# Reading a nanobody interface on a Photobacterium DUF4279 protein

A glutamate on one strand of the target draws a crowd: the starting nanobody meets its charge with an arginine and flanks it with phenylalanines. The target is a DUF4279 domain-containing protein from Photobacterium. Each swap's effect is inferred from a modelled complex, so structures and outcomes alike are computed, not measured.

Target sequence: MKTRYITVDLEIRSHKPFPFLAAFLKQQDTCCEVYPPNEHDPYWATNLSFEPLNNPNDCIEQHCQWLNTMHNKAKQEWDEIEHKCVNIGYETSSQHLAFTEFLSPSIIKRLAEFNLGLGLTLYSINQLEFSNYE

Starting nanobody: QVQLQESGGGLVQPGGSLRLSCAASGFTGVILVMSWVRQAPGEGREWVSDIIGSDRPPLYADSVKGRFTIARDNVKNTLYLLMDSLKSDDTAVYYCARAVRSFFGTEPTIYWGQGTQVTVSS

Here is the predicted structure of the unmutated complex.
Amino acid sequence: MKTRYITVDLEIRSHKPFPFLAAFLKQQDTCCEVYPPNEHDPYWATNLSFEPLNNPNDCIEQHCQWLNTMHNKAKQEWDEIEHKCVNIGYETSSQHLAFTEFLSPSIIKRLAEFNLGLGLTLYSINQLEFSNYE
Amino acid sequence: QVQLQESGGGLVQPGGSLRLSCAASGFTGVILVMSWVRQAPGEGREWVSDIIGSDRPPLYADSVKGRFTIARDNVKNTLYLLMDSLKSDDTAVYYCARAVRSFFGTEPTIYWGQGTQVTVSS
Repeated sequence: MKTRYITVDLEIRSHKPFPFLAAFLKQQDTCCEVYPPNEHDPYWATNLSFEPLNNPNDCIEQHCQWLNTMHNKAKQEWDEIEHKCVNIGYETSSQHLAFTEFLSPSIIKRLAEFNLGLGLTLYSINQLEFSNYE
Repeated sequence: QVQLQESGGGLVQPGGSLRLSCAASGFTGVILVMSWVRQAPGEGREWVSDIIGSDRPPLYADSVKGRFTIARDNVKNTLYLLMDSLKSDDTAVYYCARAVRSFFGTEPTIYWGQGTQVTVSS
């Protein structure tokens, strides 16, 4: 089985609540929760998984087009937030020599325009690791 | 205050079925993996099944493929293990586990439940 793309998550972390943005994000997923600060994380935060589509370039492009539809109040909250990223998830495999993914120049420009960082999460398929980390 | 609480274990005859539940509370962060792990008497822990990422895909140990089904309910924040065609070899304490990282963090933390006993006996 080859390494495969799972989806892209939007991840946000803010010093201030962002209720208008949160309502906008819930249009994609009503279960999108905003977590208040606590003793371990002094930020308001959320994570939203996008509809994966066929590949990360299409996923990011479509959802950036959706982000452009933010109302003024949500957009103001978005612009004030310093910690925003997209995180691309993959289920990894050792059944091939290499896995290669390209993000196009237009996607890189889109990320910069929205002040979005880029993260990658590579999930191991060796599920016995939980047992070994005891 | 982070908690995982398993329930639904019990005594069942071979060929029977059980549904385990794992209710989660107090978590903040990005959920990386949700898992079922079991431990038979006198044995080490054995991985049973995972849900990777926010939703997909489920993975299963070869010993349970086709018999067990992992599922989640995001509204109730609960992980399930539907166990069918149970065998005596399935007798174990079943634990749920969850790997979580802080937002913008890189290091996972693994949280464990206290376990629920499943006994398959004729």

Residues are numbered sequentially along each chain, not by an antibody scheme. The glutamate is target E11, and its partners are R101, F103 and F104 in the binder's CDR3 loop. Each mutant is compared with the baseline, the best design so far.

## 1. A99D/F104K

What happens when CDR3 gains charges? Binder A99 rests against target F130, while F104 lies among target E11, I12, R13, H83, K84 and C85, its backbone hydrogen-bonded to E11.

Predicted binding is far weaker, and the start remains the baseline. The mutant cannot be placed reliably on the target. Burying charge is probably costly, though either swap could be responsible.

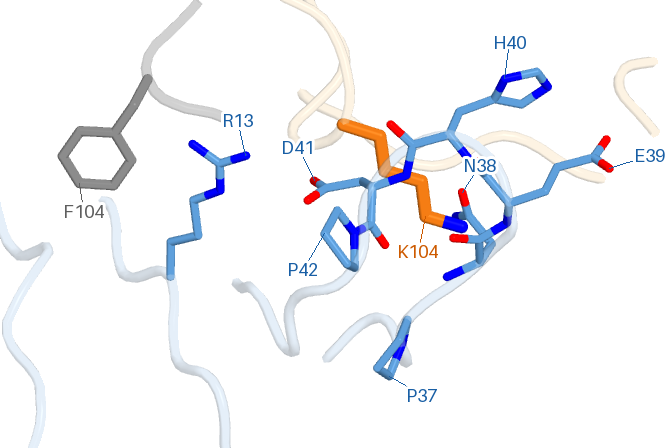
F104K overlaid on the earlier pose near target R13 and P37 through P42, with the old side chain gray, the new one orange and target residues blue. Each close-up shows one of several predicted models, with close polar atoms joined by dashes; the text follows the consensus of the predictions, so the two can differ.

## 2. T28H/D55K

How do a histidine in CDR1 and a charge reversal in CDR2 fare? Binder T28 touches target Y35 and hydrogen-bonds to N38, while D55 has no lasting partner.

Computed binding goes up, and both swaps enter the baseline. H28 meets target Y35 and D41 and hydrogen-bonds to the P36 backbone. K55 reaches target T7, S49 and P52, and binder V33 picks up L128. The longer side chains may bridge gaps, but their contributions cannot be separated.

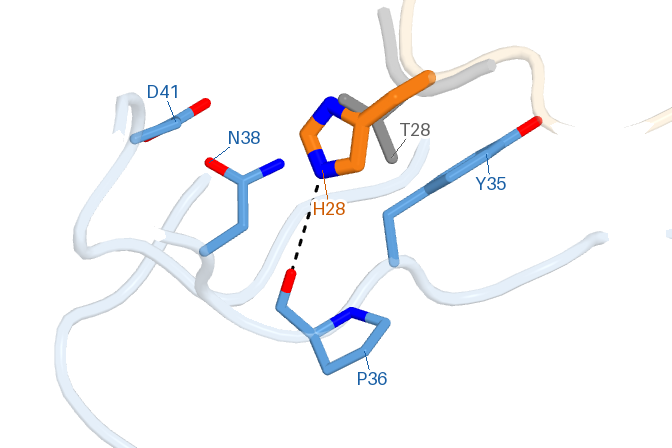
T28H beside target Y35, P36, N38 and D41.

## 3. S35D

Binder S35, in CDR1, now only grazes target L128. What does an aspartate do here?

This swap is expected to reduce affinity sharply and is dropped. D35 finds no steady partner, the nanobody shifts, and binder H28 loses target Y35 and P36. An unpaired charge near a hydrophobic surface is a plausible cause.

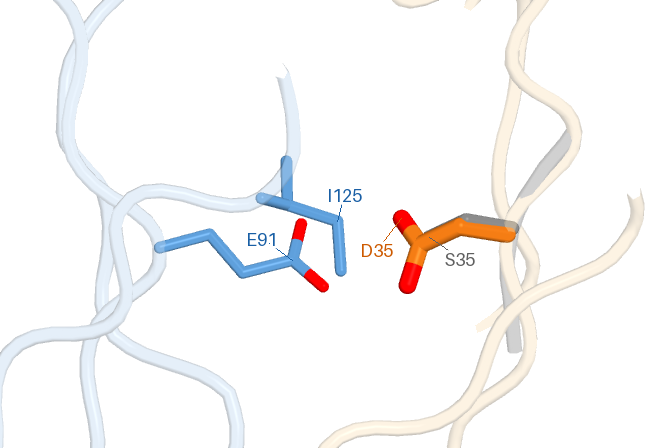
S35D near target E91 and I125, with the baseline superimposed on the mutant's pose.

## 4. V33P/I110L

What if both swaps stay nonpolar? In CDR1, V33 contacts target Y123 and L128, and in CDR3, I110 also leans on L128.

Computed binding goes down steeply, so the baseline stands. In a shifted pose, P33 meets target I6 and L110 merely brushes I125, L128 and F130. Binder D50 gains a salt bridge to target R4, but I52 loses Y123. Proline restricts the backbone and lacks an amide hydrogen, so it may distort CDR1, although it is not tested alone.

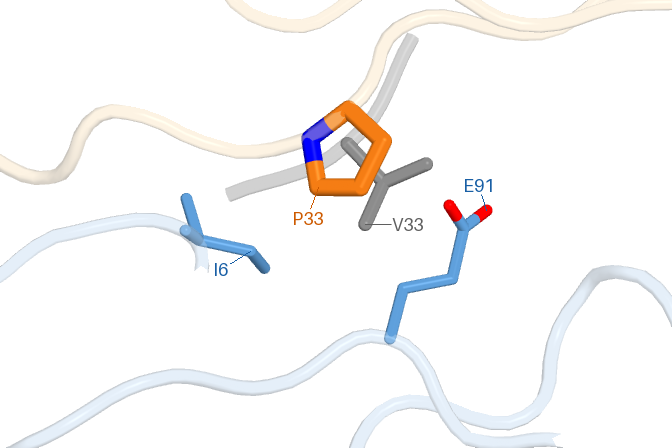
V33P near target I6 and E91, with the baseline overlaid on the mutant's pose.

## 5. I52V

Binder I52, in CDR2, sits against target Y123. Does trimming it by one carbon matter?

Predicted binding is essentially unchanged, and isoleucine stays. V52 still reaches Y123, which may explain the tolerance, even though binder V33 loses target L128.

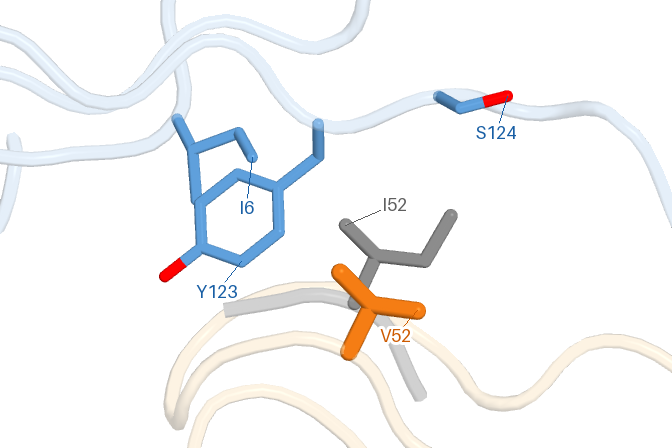
I52V with target I6, Y123 and S124.

## 6. I52L/F103S

What follows when leucine replaces I52 and serine replaces F103? The isoleucine touches target Y123, and the phenylalanine spreads across E11, Y35, A45, T46 and N47.

The pair is predicted to diminish binding greatly and is set aside. No dependable pose emerges. Serine cannot cover the surface that a ring does, which suggests a cause, but the leucine may contribute too.

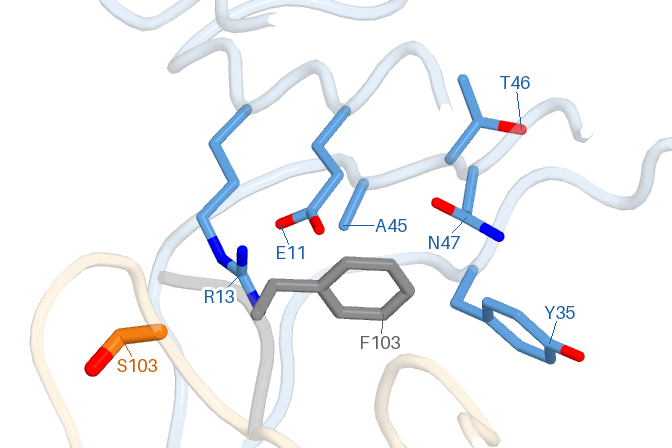
F103S among target E11, R13, Y35, A45, T46 and N47.

## 7. S35D/F103Y

Suppose F103 keeps its ring and gains a hydroxyl, alongside S35D: what then? In the baseline, F103 covers that same patch and S35 skims target L128.

Predicted binding is much weaker, and neither swap is kept. The nanobody moves, leaving Y103 scarcely touching target N47, D35 unpartnered and binder F104 without its backbone bond to E11. Since S35D alone causes a large predicted loss, this says little about tyrosine itself.

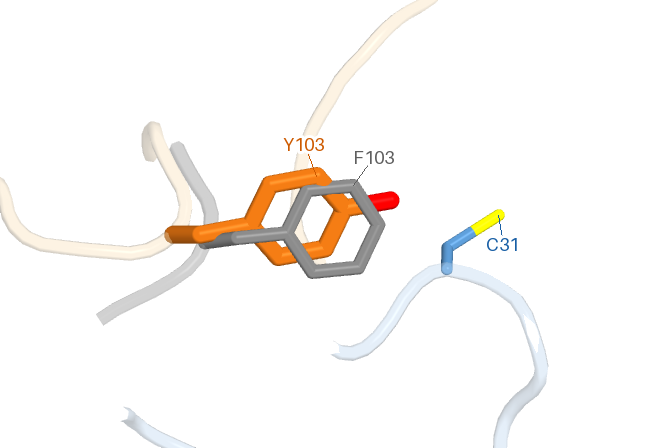
F103Y and target C31, with the baseline laid over the mutant's pose.

## 8. S54N/L59R

How does CDR2 respond to an amide and an arginine? Binder S54 hydrogen-bonds to target S49, and L59 lies against I125.

Together the swaps are expected to enhance affinity, and the mutant becomes the baseline. N54 keeps the hydrogen bond and also nestles against S49, while R59 retains I125, perhaps through its aliphatic stem. A closer fit may help, but neither swap can take sole credit.

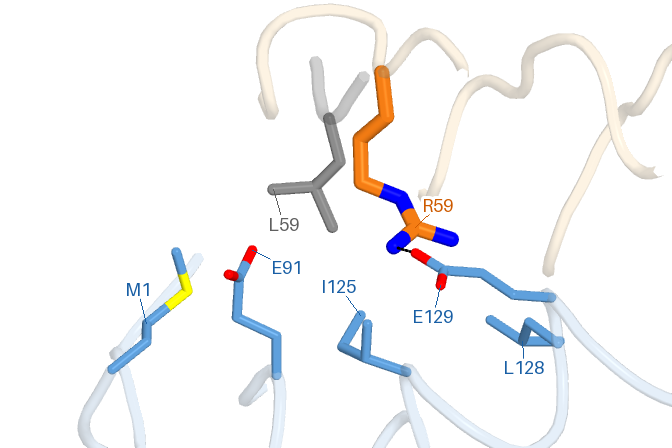
L59R with target M1, E91, I125, L128 and E129.

## 9. F27Y/I52Y

What about a tyrosine in each of CDR1 and CDR2? Binder F27 lightly touches target Y35, and I52 now contacts Y123 and L128.

Computed binding goes down, leaving the baseline in place. Y27 grazes target N38 and D41, while its neighbour H28 loses both, along with its bond to P36. Y52 keeps Y123 but not L128. Binder N54 gains a hydrogen bond to Y123, yet the added bulk may disturb more than that repays.

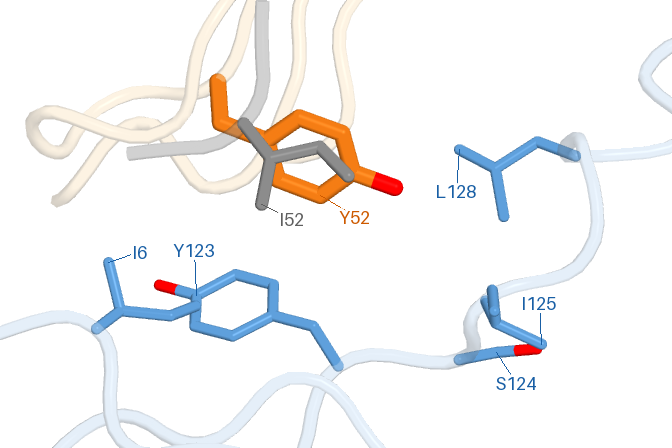
I52Y beside target I6, Y123, S124, I125 and L128.

## 10. R101Q/I110W

Binder R101 forms the salt bridge with target E11, and I110 currently rests on Y133. What comes of making the first neutral and the second larger?

Predicted affinity falls a long way, and the mutant is discarded. Its placement is too uncertain for contacts to be read. Losing the charge pair, crowding by tryptophan, or both could explain this.

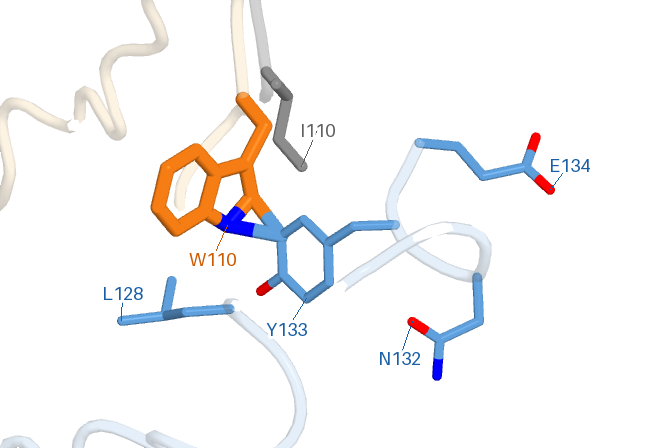
I110W near target L128, N132, Y133 and E134.

## 11. V33P/I110L

How does this pair behave now that CDR2 has changed? Binder V33 touches target Y123 and L128, and I110 touches Y133.

Once more, predicted binding is far weaker and the baseline holds. The pose moves, P33 has no stable contact, L110 meets target L128, and binder H28 loses P36, N38 and D41. Disruption of H28 in both backgrounds is consistent with a distorted CDR1.

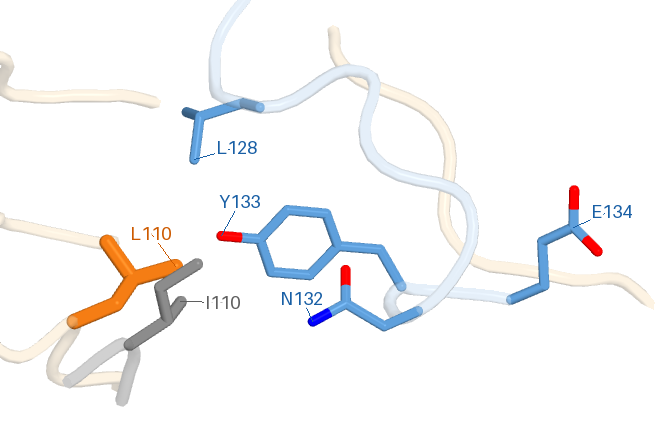
I110L near target L128, N132, Y133 and E134.

## 12. G53S

Binder G53, in CDR2, makes only glancing contact with target Y123. What happens when it acquires a side chain?

The swap is predicted to boost binding and joins the baseline. S53 itself just brushes target I6, T7 and S49, but its neighbours rearrange. N54 trades target S49 for a hydrogen bond to D29, K55 leaves T7 and bonds to the S49 backbone, and R56 bonds to the Y5 backbone. Less flexible than glycine, serine probably acts by favoring a different loop shape.

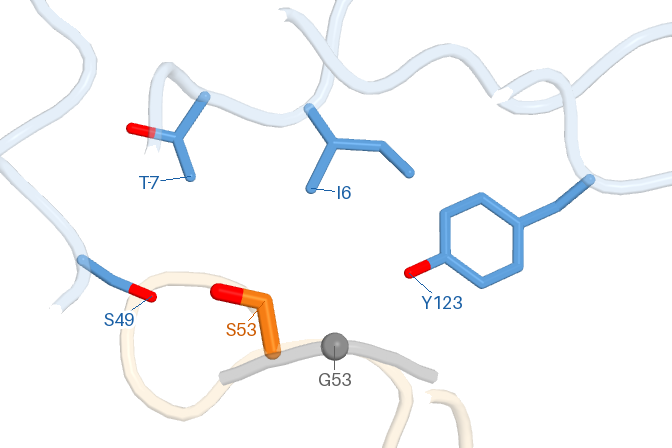
G53S with target I6, T7, S49 and Y123.

## 13. F104R

How does arginine compare with phenylalanine next to target E11? Binder F104 bonds to that residue through its backbone and spans E11 to R13 and H83 to C85.

Computed binding goes down, so phenylalanine remains. R104 holds no steady contact, and binder H28 loses target Y35, P36 and N38, despite gains elsewhere. The patch includes R13 and K84, so it may disfavor another positive charge.

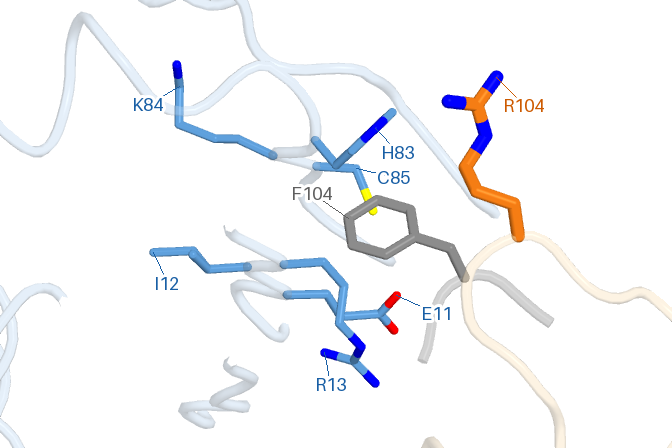
F104R among target E11, I12, R13, H83, K84 and C85.

## 14. L32I/F104L

And leucine at that position, together with isoleucine in CDR1? Binder L32 contacts target Y123, while F104 covers the strands just described.

This mutant is expected to reduce affinity greatly and is not retained. I32 keeps Y123 and adds a backbone bond to it. L104 preserves the E11 bond but no longer reaches target I12 or K84, and binder F103 loses N47 and its backbone bond to R13. Leucine may fill the site less well than a flat ring, though L32I could share the blame.

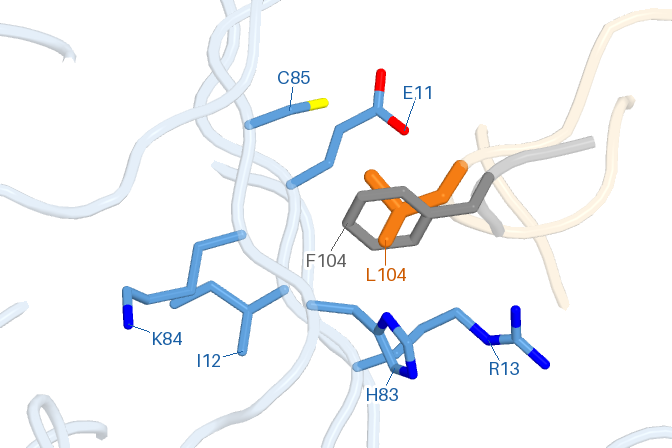
F104L among target E11, I12, R13, H83, K84 and C85.

## 15. V30L/I110L

What do leucines do in place of CDR1's V30, which touches target N47, and CDR3's I110, now against F130?

Predicted binding is weaker, and the baseline is unchanged. L30 adds target E11 and L110 adds Y133, but binder F103 loses E11 and K55 loses a salt bridge to E51. L30 may compete with F103 for space, though the paired swaps leave this uncertain.

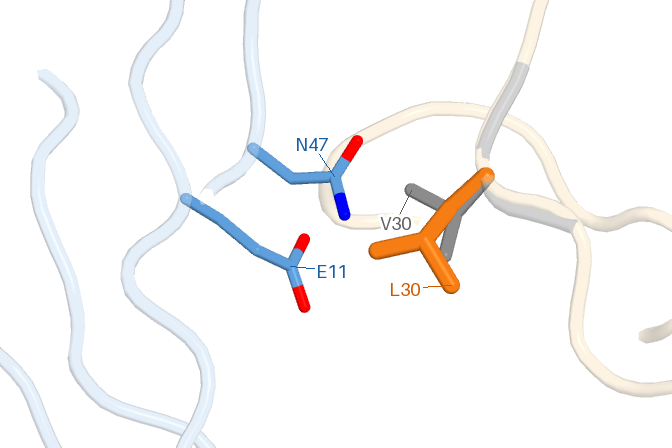
V30L beside target E11 and N47.

## What does this target want from a binder?

The best design carries T28H/G53S/S54N/D55K/L59R. Its interface is confidently modelled, and its predicted binding is far stronger than the start's.

Final sequence: QVQLQESGGGLVQPGGSLRLSCAASGFHGVILVMSWVRQAPGEGREWVSDIISNKRPPRYADSVKGRFTIARDNVKNTLYLLMDSLKSDDTAVYYCARAVRSFFGTEPTIYWGQGTQVTVSS

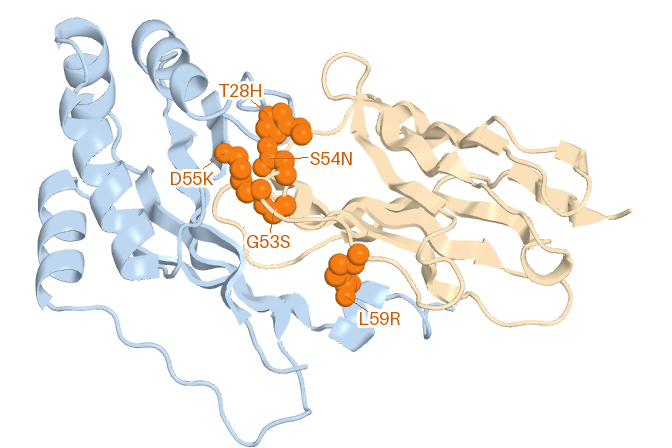
The final complex, with the target pale blue, the binder pale orange and side chains that differ from the start as orange spheres.

In CDR3, the predictions favor phenylalanines at 103 and 104 against the target's strands, with R101 pairing with target E11. In CDR1, they favor H28 against the target loop from Y35 to D41. Modest hydrophobic side chains complete the fit: V30 on target N47, L32, V33 and I52 around Y123 and L128, and I110 on F130. Valine also serves at 52.

CDR2 is predicted to do best with polar and basic residues: serine at 53, N54 bonding to target D29, R56 bonding to the backbone of Y5 and I6, and K55 and R59 forming salt bridges with E51 and E129, respectively.

The clearest things to avoid are aspartate at binder position 35 and arginine at 104, each tested alone. Paired swaps also argue, less directly, against proline at 33, extra bulk at 30, 52 or 110, and giving up R101 or either of the rings at 103 and 104.